Refining a helical minibinder against a DUF4296 protein

The surface covered by this binder is formed by helices of a DUF4296 domain-containing protein from Jiulongibacter sediminis. It offers a patch of aromatic side chains bordered by polar and charged groups, and a smaller site built around a tyrosine and a valine. Every structure and outcome here reflects a computed view of the interface, with nothing measured in a laboratory.

Target sequence: MITLLFASCGKPDAPDNLIDESTMVNILTELQLAESEVGRLSLQSYDSAVVAFQFSKAETLKKYGVDSLAYITSYNYYGEHPREFSFIFQDVEARLKELEDQQKGGRIERKENERPTYE

Starting binder, 87 residues: EKLSVVLALARQIIRRLSRLSKFVGNKNGPEYQPPQEIADALEELLEKVDDDDDDDDDDEAEEALEQAVILYFYTDQLRNAILDRPQ

Structure prediction before any mutation:
């Protein structure tokens, strides 16, 4: 007989498949680079851009050995816990700056700090 | 530093909204205007970056960063809802 069971442990928080913050930093850094790269391509439609990004996202999740459900669950968890997510984004921005510095040869990005060439 | 991260997130949000505005405008005519509360929240974040120096008010900078993260997450969900697509 179940009268009414509140299994309220006080902290119904993290999902069992939560991706740790360090791995989330790596994934989100690569997804931000993928989103920027898709935005630079002259794709014929926004739907084609969405498909290209979803492909890049799937490849990134595979690289880090995580499944898409774990990523979606973790993204929503961190979105509902903005203090924890803020720590992740601090590290994401630091990693993006580190990667930008490794690419100072300008091989795949145009020179953002110079005047725009394509207007 | 936390305020430079706030600025980076704000720039990503602006780019996201601009792309969404072009997509909606292509289907419905003039460019999409974001809800006023998003525009107001973004302006507030940018004012905090302009007015504040680093360091001495770490709690204010942390609050701004949390608000930027909330707005980043919300605009991602809004984009997915308008596009009727997963994330």
């Amino acid at each position: 007989m179940i009268t009414l069971l509140f299994a309220s442990c006080g902290k119904p928080d993290a999902p069992d498949n939560l991706i740790d913050e360090s791995t989330m930093v790596n994934i989100l850094t690569e997804l931000q680079l993928a989103e920027s790269e898709v935005g630079r391509l002259s794709l014929q439609s926004y739907d084609s851009a969405v498909v290209a990004f979803q492909f890049s996202k799937a490849e990134t999740l595979k690289k880090y050995g995580v499944d898409s459900l774990a990523y979606i669950t973790s993204y929503n968890y961190y979105g509902e816990h903005p203090r924890e997510f803020s720590f992740i984004f601090q590290d994401v921005e630091a990693r993006l700056k580190e990667l930008e510095d490794q690419q100072k040869g300008g091989r795949i990005e145009r020179k953002e700090n110079e005047r725009p060439t394509y207007e | 530093e936390k305020l430079s991260v706030v600025l980076a997130l704000a720039r990503q949000i602006i780019r996201r909204l601009s792309r969404l505005s072009k997509f909606v405008g292509n289907k419905n005519g003039p460019e999409y205007q974001p809800p006023q509360e998003i525009a107001d929240a973004l302006e507030e974040l940018l004012e905090k970056v302009d007015d504040d120096d680093d360091d001495d008010d770490d709690d204010e900078a942390e609050e701004a960063l949390e608000q930027a993260v909330i707005l980043y997450f919300y605009t991602d969900q809004l984009r997915n809802a308008i596009l009727d697509r997963p994330q």

Binder helix 1 lays V5 and L9 against target F89 and reaches target Y46 with F23. From helix 3, binder V69 sits among target P82, F85 and S86, while binder F73 covers target Y75, N76 and G79. Near the binder's tail, L83 meets target Y46 and R85 meets target V50. Each candidate is made from the best design so far, called the parent, and compared with it.

The first candidate carries V5K and is about level with the parent by the score. In helix 1, valine rests against target F89, Q90 and E93, whereas lysine only grazes Q90. The binder shifts, and its R16 finds target Q32 and E35, which may offset the lost packing.

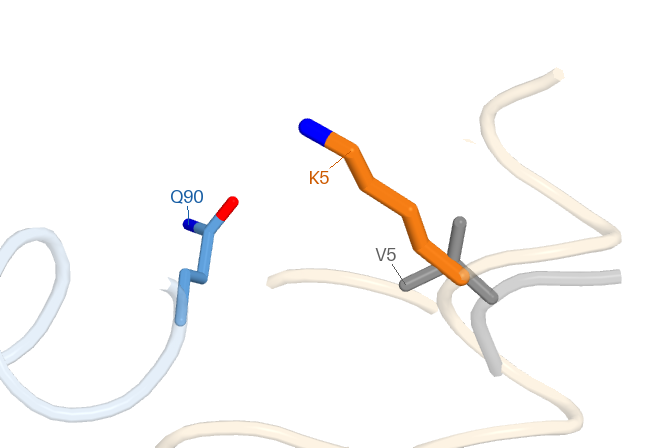
V5K near target Q90, with the old binder laid onto the new pose, the old side chain gray, the new one orange and target residues blue. Throughout, dashed lines are the polar contacts of just the one model drawn; the discussion ignores those that don't recur across predictions.

The replacement R19E is expected to help. Arginine at this helix 1 position hardly reaches target E35 and G39, but glutamate lies against target Y46 and hydrogen bonds to it. The binder's tail engages too, with R85 bonding to target Y46 and P86 touching target Q54. These gains apparently outweigh placing a negative charge near target E35. This candidate becomes the parent.

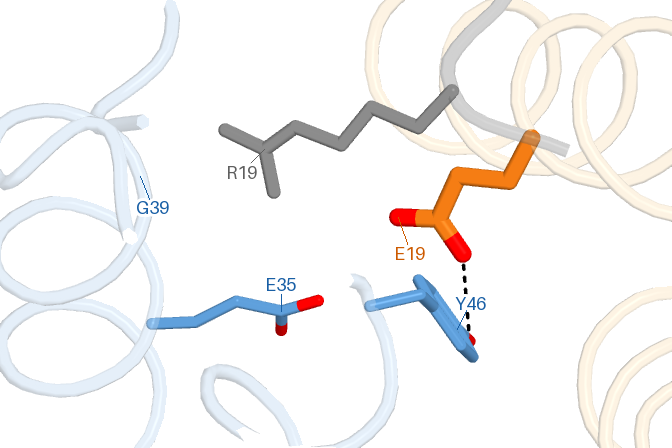
R19E with target E35, G39 and Y46.

Together, L9W, R11K and F23Y in helix 1 are computed to be unfavorable. Tryptophan extends position 9 from target F89 to Q32 and V92 and bonds to the F89 backbone, but binder V5 loses F89 and binder Q12 loses its bond to Q32. Position 11 still has no stable partner, and position 23 stays on target Y46. The large ring may displace its neighbors, though its effect is not isolated.

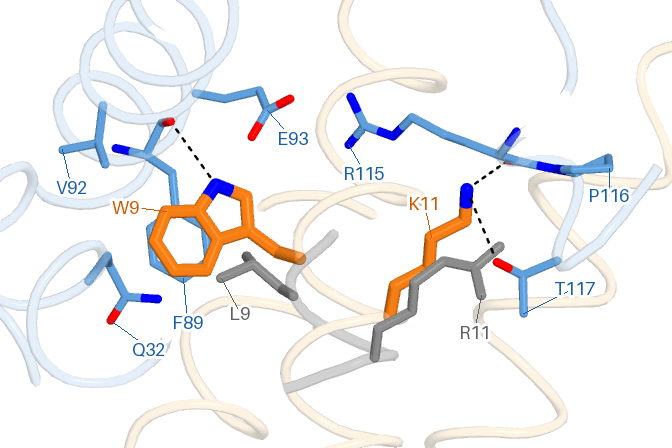
L9W and R11K, with target residues including Q32, F89 and V92.

With L83N alone, the design is far inferior by the score. Leucine in helix 3 leans on target Y46, while asparagine touches both Y46 and V50 and adds a hydrogen bond to the tyrosine. However, binder E19 and R85 lose their own bonds to Y46, and R85 leaves V50. The new polar contact seems to come at the expense of the arrangement around it.

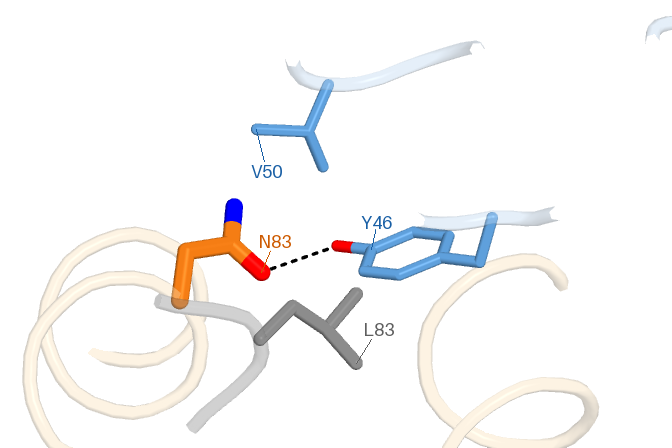
L83N beside target Y46 and V50, with the old binder laid onto the new pose.

Combining F23I, I70M and L83K is expected to hurt greatly. Positions 23 and 83 still touch target Y46, and position 70 still touches target P82. Elsewhere, binder A8 leaves target E93 and binder R85 loses its bond to Y46. A lysine so near R85 could disturb the tail, but the other replacements may share the cost.

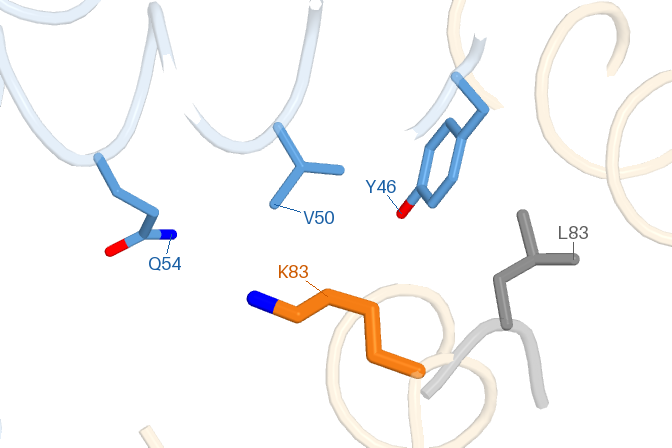
L83K with target Y46, V50 and Q54.

The candidate with K2D, Q12T and F73H is computed to be strongly unfavorable. Aspartate trades packing against target Q90 for a hydrogen bond, while the shorter threonine loses glutamine's bond to target Q32. Histidine keeps target Y75 and G79 but gives up N76, and binder R85 loses its hold on target Y46 and V50. The losses are too scattered to assign to one replacement.

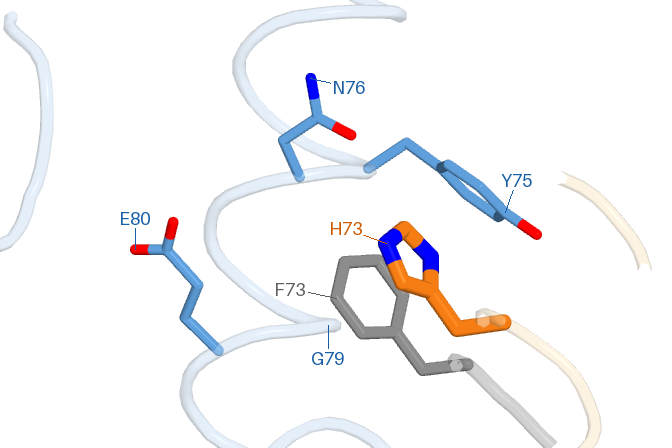
F73H with target Y75, N76, G79 and E80.

R15N, V69A and F73I give a design that is far inferior by the score. Position 15 has no lasting target contact in either form. On helix 3, alanine keeps target F85 and S86 but loses P82, and isoleucine exchanges target N76 for F85. Binder D76 also stops packing against target Y75. Shrinking neighboring side chains together may leave this patch poorly filled.

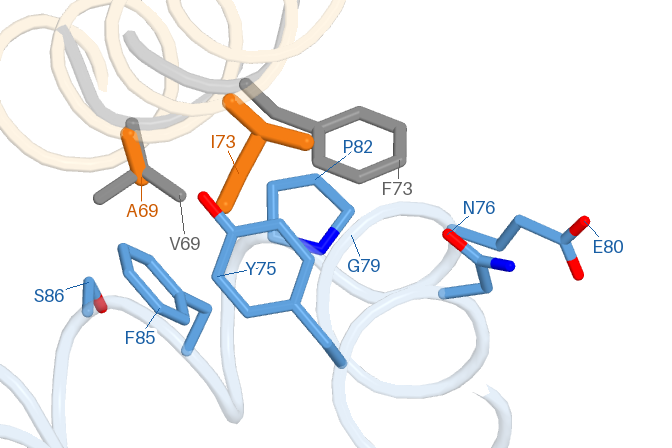
F73I and V69A, with target residues including Y75, N76, P82 and F85.

Introducing V69W, Q77V and R85Y is expected to hurt severely. In the parent, these positions supply packing around target F85, a hydrogen bond to target N76 and another to target Y46. The candidate cannot be placed reliably on the target, so there are no new contacts to interpret.

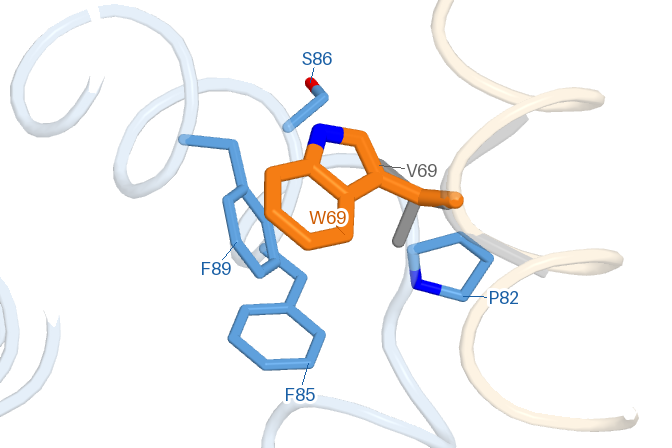
V69W laid onto the earlier design's pose, with target P82, F85, S86 and F89.

V5N, L83V and R85M are computed to be highly unfavorable as a group. They alter both ends of the interface, where binder V5 meets target F89, Q90 and E93, and binder L83 and R85 meet target Y46. Again no dependable pose emerges, and the cause remains unresolved.

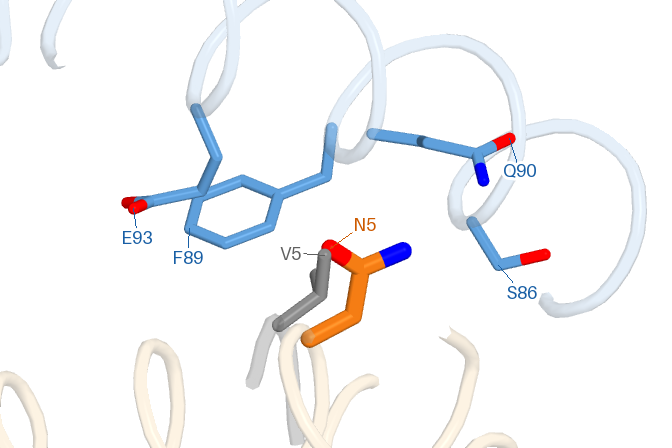
V5N with target S86, F89, Q90 and E93.

On its own, V69L is far inferior to the parent by the score. Valine fits among target P82, F85 and S86, but with leucine the binder's placement becomes uncertain. Both residues are hydrophobic and differ by only a methylene group and their branching, which suggests that this site has little room for a longer side chain.

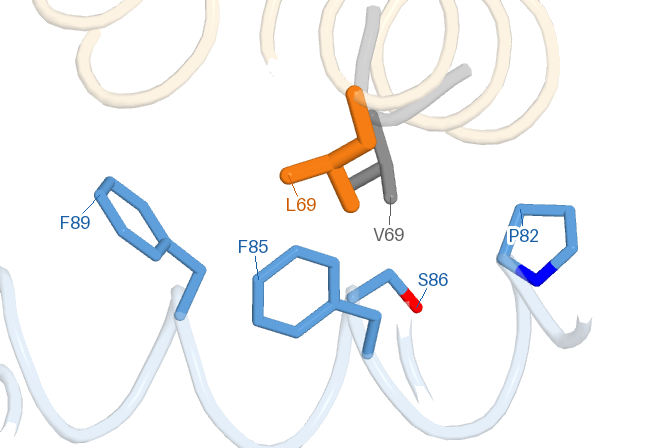
V69L with target P82, F85, S86 and F89.

The single replacement F23L is computed to be roughly neutral, and the parent is retained. Leucine rests on target Y46 as phenylalanine does, and binder E19 is no longer close to target E35. In this parent, an aromatic ring at position 23 appears dispensable.

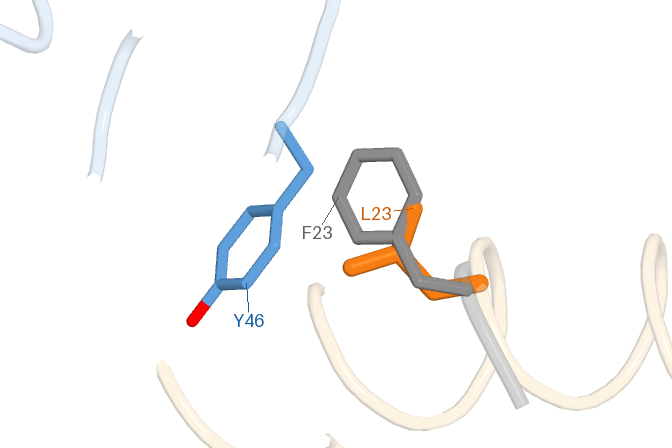
F23L beside target Y46.

When F23L is joined by V69A and Q77N, the set is expected to hurt considerably. Leucine keeps target Y46, and alanine keeps target P82 and F85 but not S86. Shortening binder Q77 in helix 3 removes its hydrogen bond to target N76, leaving a faint contact with target Y75. In the binder's tail, Q87 loses its bond to N76 and R85 its bond to Y46. The loss of these polar anchors may explain the decline.

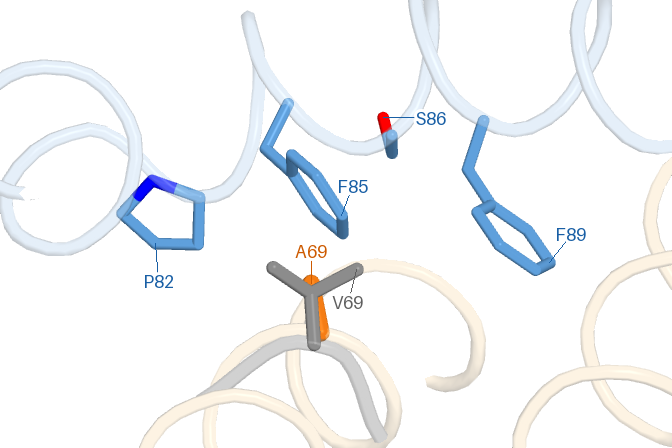
V69A with target P82, F85, S86 and F89.

F23E, F73L and Q87N together leave the score essentially unchanged. Glutamate still lies against target Y46, and leucine holds target Y75 while trading N76 and G79 for F85. Asparagine loses the bond to target N76, but the backbone bond from position 87 to target K57 survives, as it needs no particular side chain. None of these replacements is carried forward.

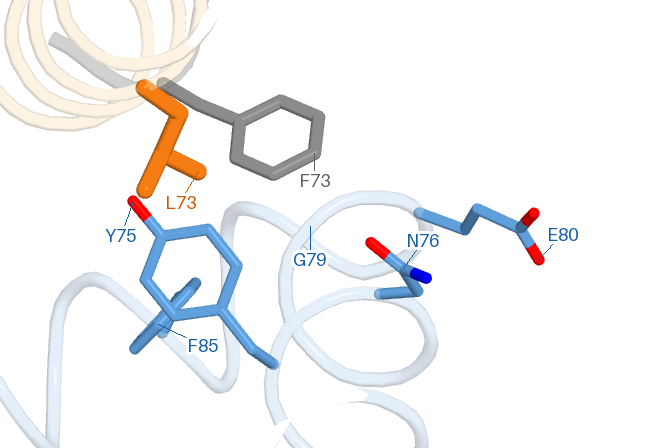
F73L with target Y75, N76, G79, E80 and F85.

A candidate bearing E19T, E66M and L83N is computed to be very unfavorable. Threonine touches target Y46 without glutamate's hydrogen bond, and methionine in helix 3 contacts target P82 and R83 but cannot keep the salt bridge to R83. Asparagine again bonds to Y46, while binder R85 loses target Y46 and V50 and the pose shifts. Since L83N is costly alone, this says little about the other two.

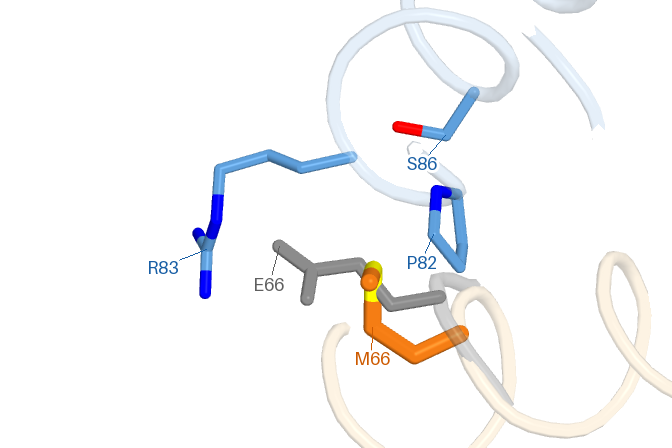
E66M with target P82, R83 and S86.

By the score, the combination of Q12L, I70L and R85Q is inferior. Binder L12 touches target Q32 but cannot hydrogen bond to it as glutamine does, and position 70 stays on target P82. Binder Q85 keeps target V50 without arginine's bond to target Y46, and binder E19 loses its bond there too. The remaining packing seems not to make up for these polar contacts.

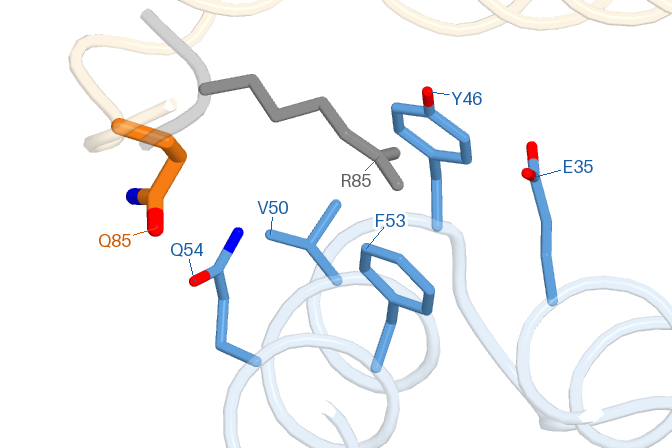
R85Q with target E35, Y46, V50, F53 and Q54.

E62F, F73H and R85N are expected to hurt badly. Phenylalanine in helix 3 swaps a hydrogen bond to target S86 for packing against target R83, S86 and F87, and histidine exchanges target N76 for F85. Asparagine in the tail holds neither target Y46 nor V50. The binder moves, losing bonds from its Q12 and E19 as well, so the added hydrophobic contact comes with broad losses elsewhere.

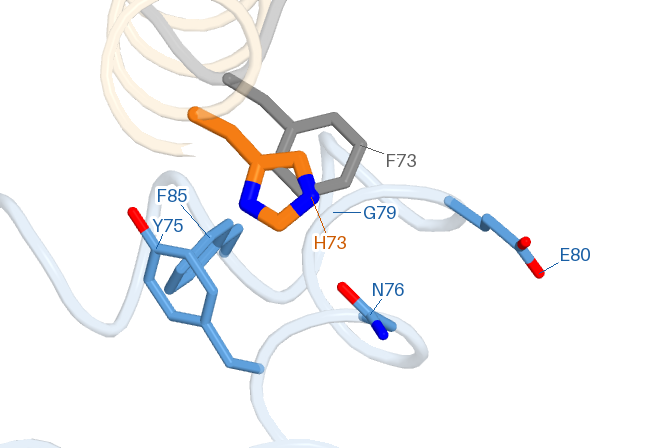
F73H with target Y75, N76, G79, E80 and F85.

The candidate with E62Q, V69A and F73W is superior by the score. Glutamine preserves the hydrogen bond to target S86. Alanine contacts target F85 and F89, in place of valine's P82, F85 and S86. Tryptophan keeps target Y75 and G79 and adds a hydrogen bond to N76, something a phenylalanine side chain cannot offer. Binder Q87 gains target I72, although binder Q12 loses its bond to target Q32. V69A also occurs in two much poorer candidates, so it may suit a larger neighbor at position 73, but no replacement here is tested alone. All three join R19E in the new parent.

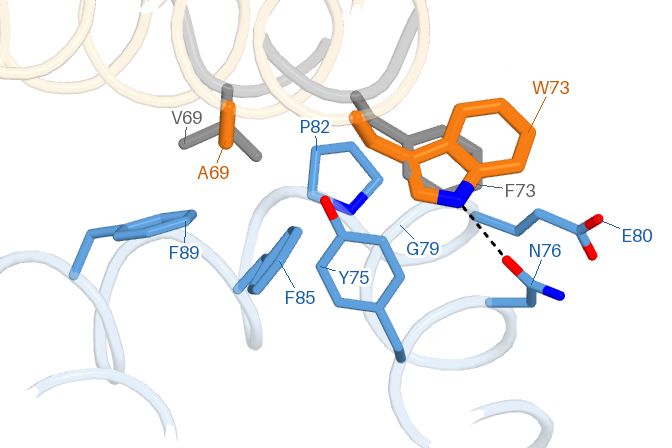
F73W and V69A, with target residues including Y75, N76, G79, F85 and F89.

D56G is computed to be unfavorable. This binder loop position has no steady contact with the target before or after, yet binder R85 loses its bond to target Y46 and binder P86 leaves target Q54. Glycine may loosen the loop, but the contacts do not explain how the effect reaches the tail.

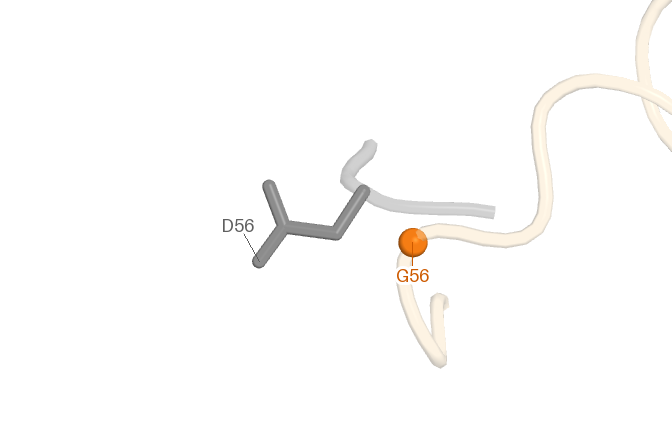
D56G, with no target residue near enough to be drawn.

Made in the current parent, F23L is expected to hurt greatly. Leucine still takes phenylalanine's place against target Y46, but the binder's R85, P86 and Q87 lose interactions with target Y46, Q54 and K57, respectively. The same replacement is neutral in the earlier parent, so tolerance evidently depends on the surrounding sequence. Here the ring may help keep the tail seated.

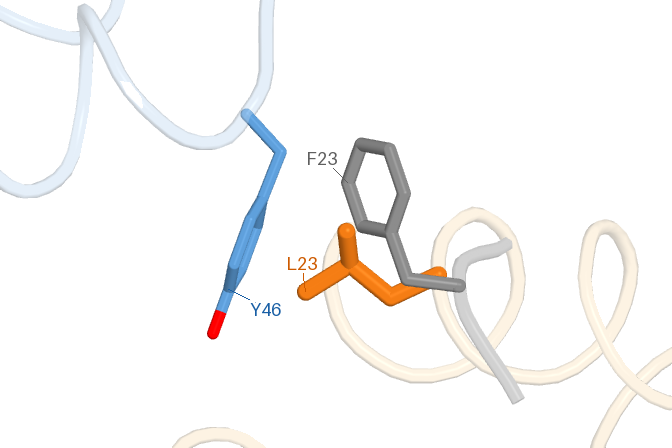
F23L with target Y46.

The best design overall carries R19E, E62Q, V69A and F73W. It is far superior to the start by the score, and its interface is predicted with confidence.

Final sequence: EKLSVVLALARQIIRRLSELSKFVGNKNGPEYQPPQEIADALEELLEKVDDDDDDDDDDEAQEALEQAAILYWYTDQLRNAILDRPQ

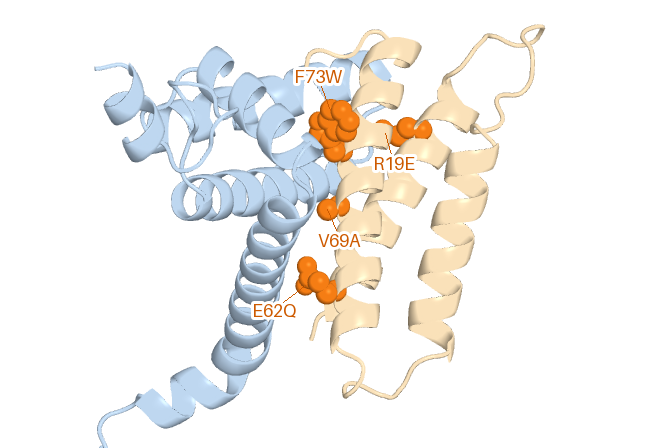
The whole final complex, with the target pale blue, the binder pale orange and side chains that differ from the start as orange spheres.

The predictions favor a binder that covers the target's aromatic patch with carefully sized side chains. Binder V5, L9 and Y72 supply hydrophobic packing against target F89, although position 5 tolerates lysine in the starting design. Position 69 does best small, with leucine to be avoided, and the preferred combination puts alanine there beside a tryptophan at 73 that covers target Y75 and G79 and bonds to N76. Around this center, the favored residues are polar: binder Q62 for target S86, binder D76 for target Y75, binder Q77 and Q87 for target N76, and binder R79 for target E35.

At target Y46, the predictions favor glutamate at binder position 19, phenylalanine at 23, leucine at 83 and arginine at 85, with the tail lying along target V50, Q54 and K57. Polar replacements at 83 and shorter side chains at 85 appear only in poorer candidates, and every candidate that loses the hydrogen bond from binder R85 to target Y46 falls below its parent. A new contact gained at the cost of this arrangement is not expected to strengthen binding.